Client: The target is a recombinase from Flavobacteriaceae, or possibly one domain of it: MKLNILYTINKYKENSKGLCYITCRLTYLKKRKQFSTGIFINPLFWNSKKQQAEPLEPDVNYIKTQLSLIRQDLNQAFLFLQVKGTPFTVLDIYKKHKGEASALYLYTLYVDGKRIDTKRMIVE

The starting minibinder is: MFEFDIFYDKNGLRIKDISNNNAEYIIPKISYEKAMKFVEVFGYFLKSLGEDSVNPAPEIEVFLEDMVYFASSPEKLYERYKR

Here is the predicted structure of the unmutated complex.
Amino acid sequence: MKLNILYTINKYKENSKGLCYITCRLTYLKKRKQFSTGIFINPLFWNSKKQQAEPLEPDVNYIKTQLSLIRQDLNQAFLFLQVKGTPFTVLDIYKKHKGEASALYLYTLYVDGKRIDTKRMIVE
Amino acid sequence: MFEFDIFYDKNGLRIKDISNNNAEYIIPKISYEKAMKFVEVFGYFLKSLGEDSVNPAPEIEVFLEDMVYFASSPEKLYERYKR
């Protein structure tokens, strides 16, 4: 049973600078989980076959290093769960990689200078 | 933590991304009703991010830029980002 790790970009979701963020796709036991790596790349310099940035990308060394570190951490999470010996899913691998801290999103809405609402969003 | 201030007044809708150097995204000359639809779509987007992202900063940046691009139609923005 094998964990497959694939990095992808969506060329149709460029930021104003023409950059795309890199997504990581995990596949295990025919189930998939995708998440953002937090890394932007010029889509012209992404090599999907080699799974790495091309040398002309200004941040090539940074990107290569960060993708390598993410892959190593995911493989370590996978190994940890295998050694633990209980059944697990691709979501368990992702959760081990992500850690316990959930992202917290908070916004405050002001209308004509008056605070109207505050919304807090916590994801387990 | 990701924090935002959202302002609506006579100058339009403005979202400030506090966690990204107070970057601002502005839709001038927008009705209150349409502006609140954008705020609702932004809320749905943030909820969806929390489940699927280790580092959501790039996704938030792209969304807020798309919001400005689709300033005439919060419905089109929602369709682009619904899951």

Consultant: Every structure and outcome here comes from prediction, with nothing measured at the bench.

Client: How do the binder mutations F4L and R80Q fare together?

Consultant: This design ranks lower than the starting baseline. F4, in the binder's first strand, makes backbone hydrogen bonds with target L106 and T108 and lays its ring against Y107. R80, in the third helix, bonds to the backbone of target Y12 and rests on K13. The mutant has no reliable predicted placement, and either change could be responsible.

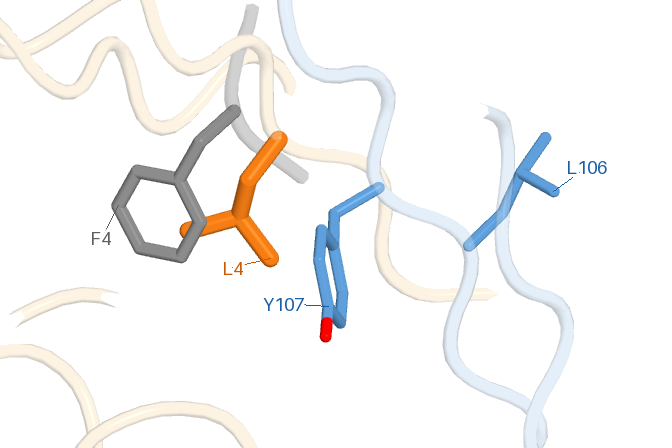
F4L is shown near target L106 and Y107, with the old side chain gray, the new one orange and target residues blue. Only one of the repeated predictions is pictured each time, with dashes for its possible hydrogen bonds; only those that persist from model to model count as bonds in the text.

Client: What about E3D?

Consultant: It ranks about level with the baseline. E3, in the first strand, lies against target L106, which the shorter aspartate only grazes. New contacts from the binder's V54 and N55 to target Y94, K98 and S36 may offset that. The baseline stays.

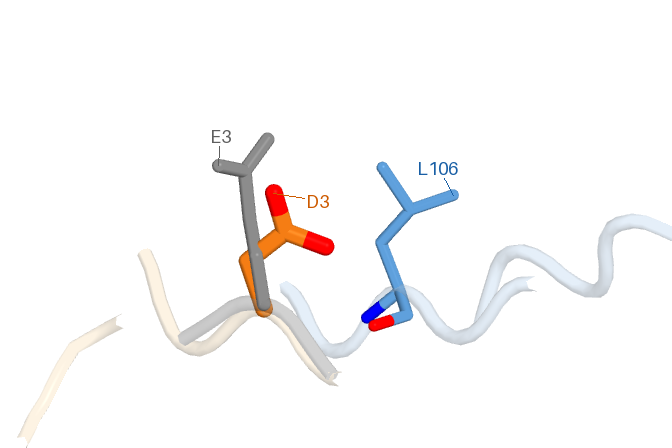
E3D is shown beside target L106.

Client: And F4W with D52H?

Consultant: The ranking hardly moves, so neither is kept. Tryptophan preserves the strand's backbone bonds and reaches target Y105 as well as Y107. In the first helix, H52 gives up the aspartate's salt bridge to target K33, and some packing elsewhere is lost. A larger ring seems to fit at position 4, though gains and losses may be cancelling.

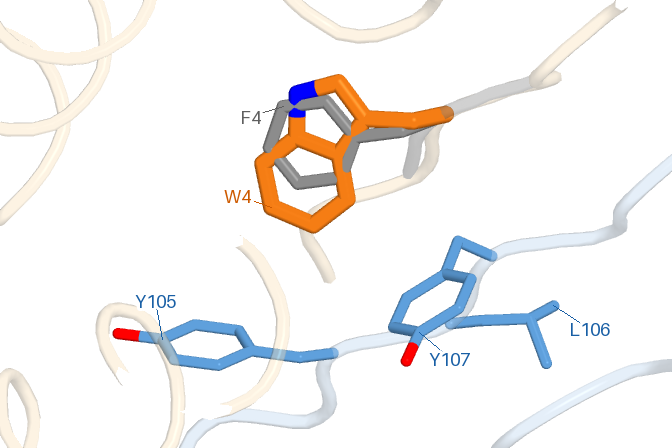
F4W is shown with target Y105, L106 and Y107.

Client: What happens with F2Y and L46G?

Consultant: The pair is computed to be unfavorable. F2 pairs its backbone with target L104 and L106 and touches Y105, while L46, in the first helix, covers target Y105 and M121. No dependable pose emerges for the mutant. Glycine removes a hydrophobic side chain and tends to loosen helices, making it a plausible cause, but the tyrosine cannot be cleared.

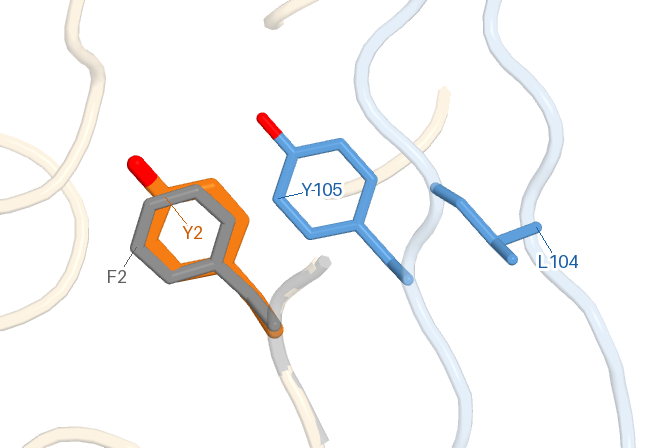
F2Y is shown near target L104 and Y105.

Client: How does V54L do alongside E59Q?

Consultant: It roughly ties with the baseline, which stands. In the binder's loop, leucine retains the valine's contact with target F35 and extends to H97 and K98. In the second helix, Q59 sits against target Y21 and S36 just as glutamate does, hinting that the charge is dispensable in this pose.

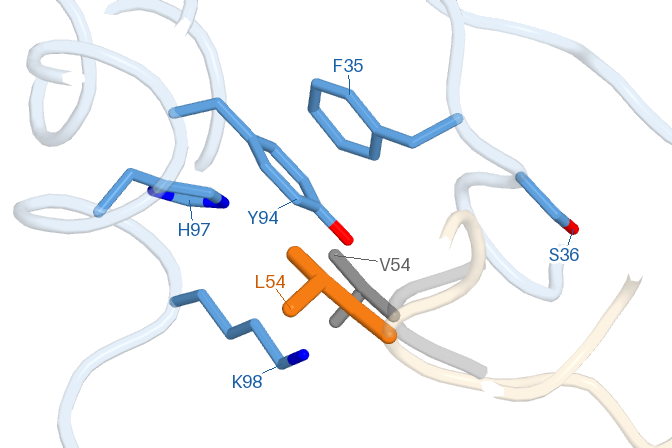
V54L is shown among target F35, S36, Y94, H97 and K98.

Client: What does F4L do alone?

Consultant: It ranks lower. Where phenylalanine supports a strand paired with target L106 and T108 and packs against Y107, leucine leaves the complex without a convincing pose. So F4L could account for the earlier result with R80Q. Since tryptophan is tolerated, I infer that a flat ring suits this spot better than a branched aliphatic chain.

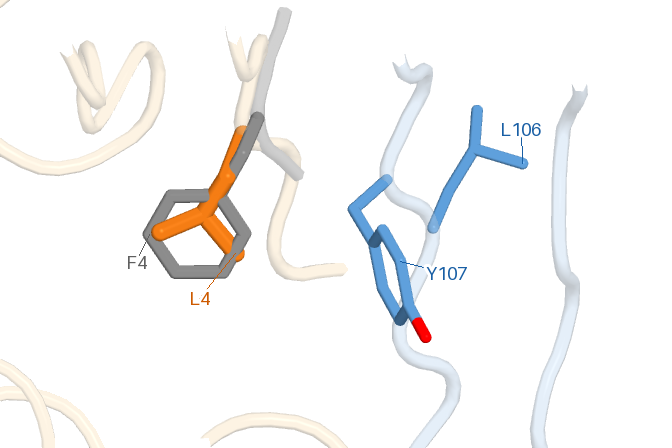
F4L is shown beside target L106 and Y107.

Client: What of L46V with N55Y?

Consultant: That combination is computed to be unfavorable. L46 normally contacts target Y105 and M121, and loop residue N55 lies against target G38, but the mutant's placement is too uncertain to read contacts from. Valine may be too short, or tyrosine too bulky so near the target backbone.

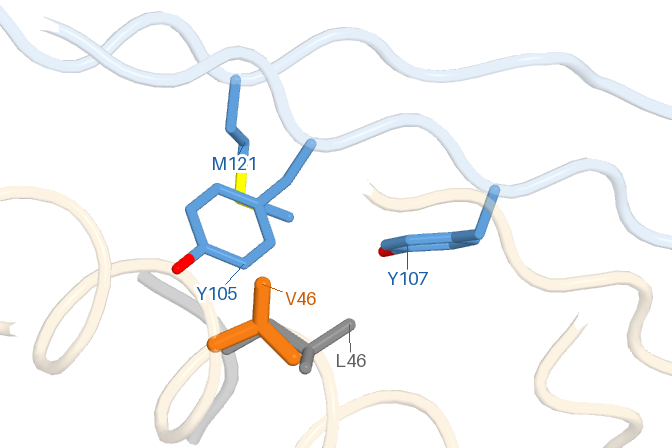
L46V is shown with target Y105, Y107 and M121.

Client: And L49T with I60P?

Consultant: The design ranks below the baseline. L49, in the first helix, leans on target Y105, which I60 in the second helix only brushes. Again there is no trustworthy pose. Threonine adds polarity beside an aromatic ring and proline can disrupt a helix, so either might do the damage.

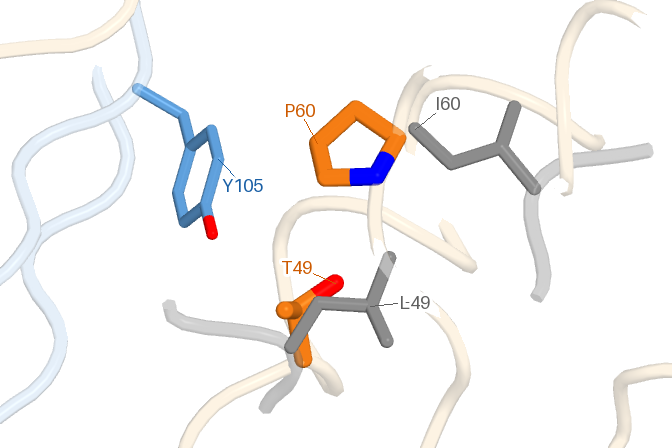
L49T and I60P are shown around target Y105.

Client: How does V62N fare?

Consultant: It ranks far higher and becomes the baseline. V62, in the second helix, packs against target K13, N15, Y21 and F40. Asparagine keeps the N15 and F40 contacts and adds a hydrogen bond to N15, which valine's side chain cannot make. The pose also adjusts, with binder E65 forming a salt bridge to target K17. A small polar group probably suits this largely polar loop, and with only one mutation, the credit belongs to V62N.

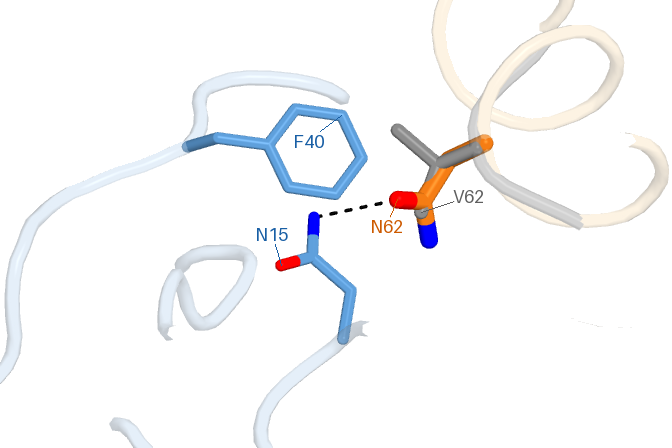
V62N is shown with target N15 and F40, with the old binder laid onto the new pose.

Client: What about P58A and S72G on that baseline?

Consultant: Together they rank lower. Position 58, early in the second helix, only skims target G38 and F40 as either proline or alanine, and loop position 72 has no lasting target contact before or after. The contacts don't explain the drop, though added backbone flexibility might.

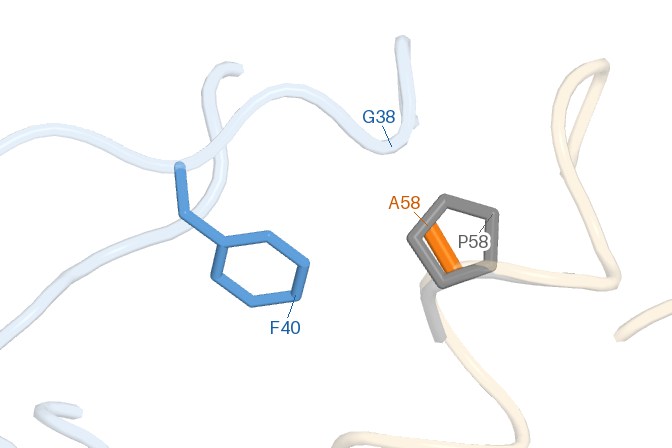
P58A is shown near target G38 and F40.

Client: And P58A with E59D?

Consultant: This is computed to be strongly unfavorable. E59 hydrogen bonds to target S36 and lies across G38 and F40. The shorter aspartate keeps the bond but loses that packing, even as A58 settles against G38. The steeper fall than with P58A and S72G suggests that length matters at 59, although E59D is not isolated.

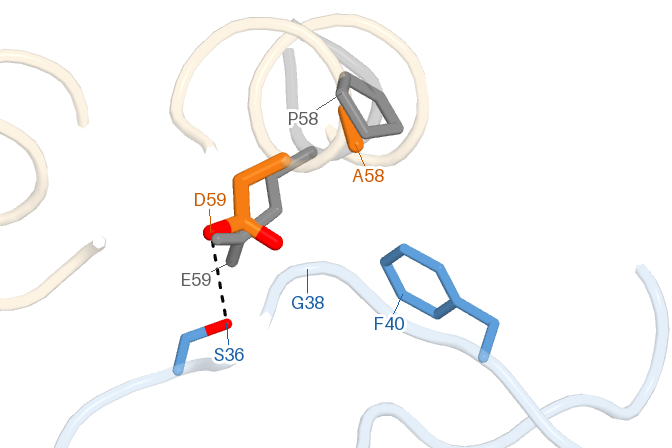
E59D and P58A are shown with target S36, G38 and F40.

Client: What do F4H and L49V do?

Consultant: The design ranks much higher, and both mutations enter the baseline. H4 keeps the backbone bonds to target L106 and T108 but no longer packs against Y107, and V49 has only a glancing contact with target Y105. Elsewhere, binder V54 gains contact with target T37, and binder R83 bonds to target Y21. Smaller side chains may let the binder seat differently, but neither mutation can take the credit alone. Histidine fits the idea of a flat ring at position 4, while showing that its packing on Y107 is not essential here.

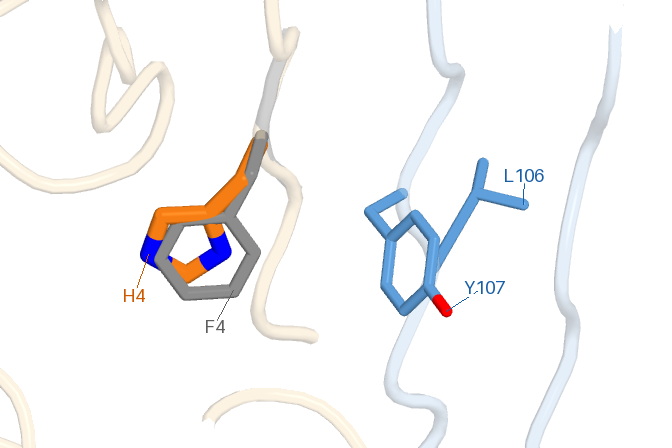
F4H is shown beside target L106 and Y107.

Client: How about M1L?

Consultant: The ranking is essentially unchanged, and M1 stays. Methionine at the binder's tip touches target L104 and L106, whereas leucine reaches only L104. The contacts of binder E51 with target V123 and binder R83 with target Y21 also disappear, so that R83 bond is unlikely to explain the preceding gain.

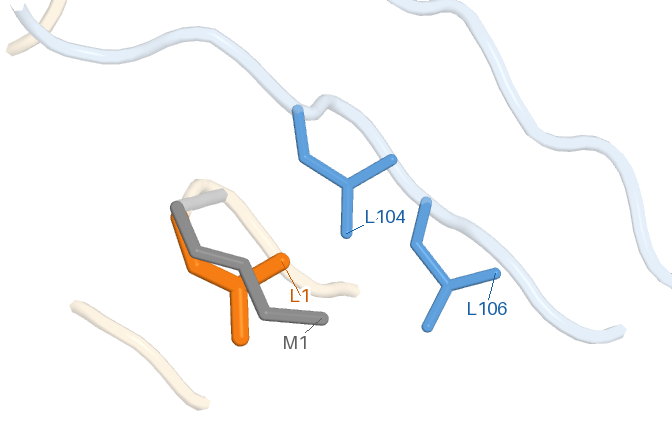
M1L is shown with target L104 and L106.

Client: And L46I with V54E?

Consultant: They are computed to be unfavorable. I46 still meets target Y105 and M121. E54 keeps the backbone pairing with target S36 and the packing on F35 and T37, trades K98 for I70 and H97, and hydrogen bonds to H97. Binder V39 loses target Y107, and the R83 bond goes too. A charge among hydrophobic residues may cost more than the new bond returns, or isoleucine's branching may sit poorly in the helix.

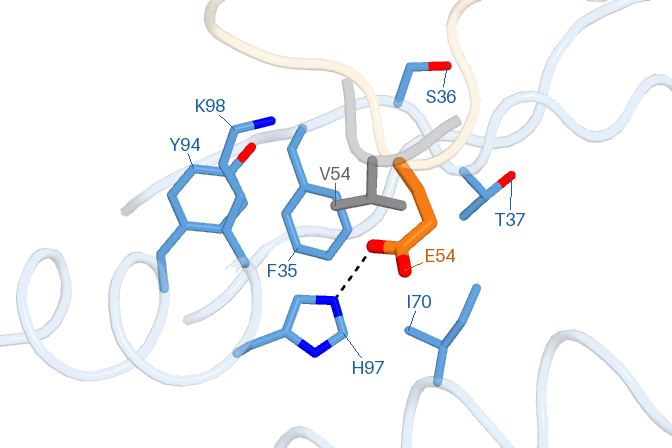
V54E is shown among target F35, S36, T37, I70, Y94, H97 and K98.

Client: What comes of F2V and E61K?

Consultant: This design ranks higher, so both are carried forward. V2 retains the backbone bonds to target L104 and L106 and the contact with Y105, and valine is well suited to strands. In the second helix, E61 has no persistent target contact, while K61 lands near target K17, a pairing that should repel. The contacts don't account for the gain, and the two effects cannot be separated.

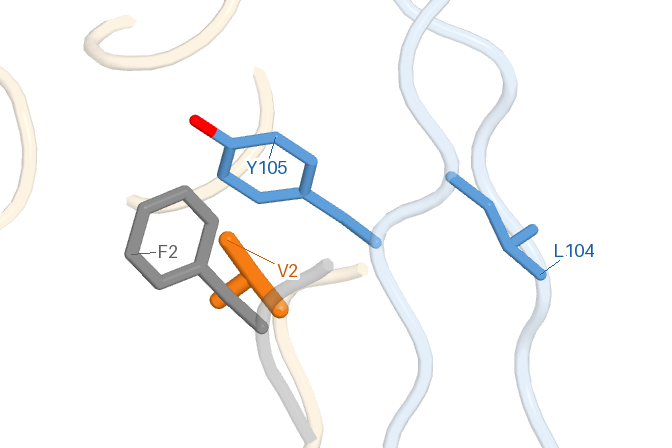
F2V is shown near target L104 and Y105.

Client: What does E3D do on this baseline?

Consultant: Here it ranks lower. Glutamate's packing on target L106 gives way to faint contacts with L106 and Y107, despite a new bond from the backbone of binder S53 to target K98. Aspartate is shorter and a poorer strand former. That cost may have been masked in the starting design, where the same mutation is neutral.

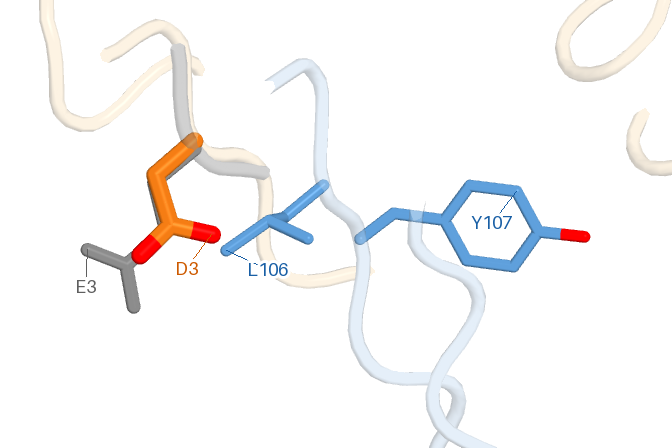
E3D is shown with target L106 and Y107.

Client: And D5N with F7H?

Consultant: The pair is computed to be about neutral and is not adopted. Both strand positions rest against target Y110 before and after, suggesting that this contact needs neither the charge at 5 nor a fully hydrophobic ring at 7.

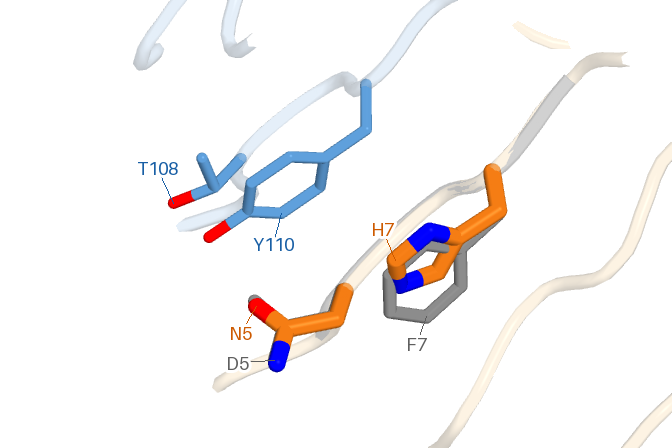
D5N and F7H are shown with target T108 and Y110.

Client: Which design is best overall?

Consultant: The one carrying F2V, F4H, L49V, E61K and V62N. It ranks far above the start and has a confident predicted interface, though real binding is unknown.

Its sequence is: MVEHDIFYDKNGLRIKDISNNNAEYIIPKISYEKAMKFVEVFGYFLKSVGEDSVNPAPEIKNFLEDMVYFASSPEKLYERYKR

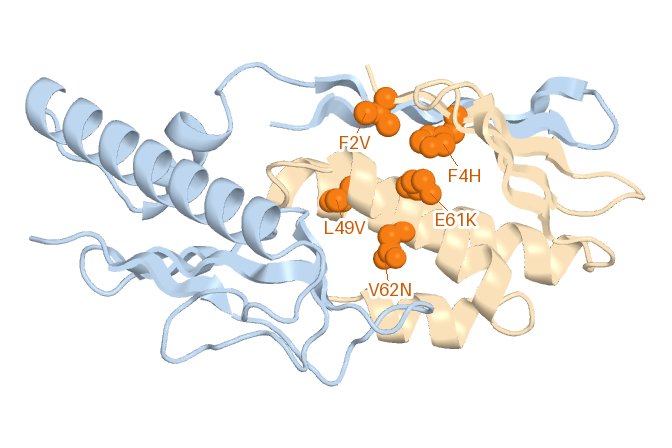
The whole final complex is shown with the target pale blue, the binder pale orange and the side chains that differ from the start as orange spheres.

Client: So what does this target want from a binder?

Consultant: The predictions favor a strand whose positions 2, 4, 6 and 8 pair through the backbone with the target's L104 to D112 stretch. Valine serves at 2, glutamate at 3 and a flat ring at 4. Hydrophobic side chains at binder I6, Y32, M36, V39 and L46 cover target Y105, Y107, L109, V111 and M121.

Further along, they favor a hydrophobic residue at 54 against target F35, a long polar side chain at 59 spanning target S36 to F40, and above all asparagine at 62, bonding to target N15, with binder E65 nearby to meet target K17.

The clearest things to avoid are leucine at 4 and, in the improved design, aspartate at 3. Replacing L46 or P58, shortening E59, putting a charge at 54 and placing proline at 60 also look risky, but that evidence comes only from paired mutations.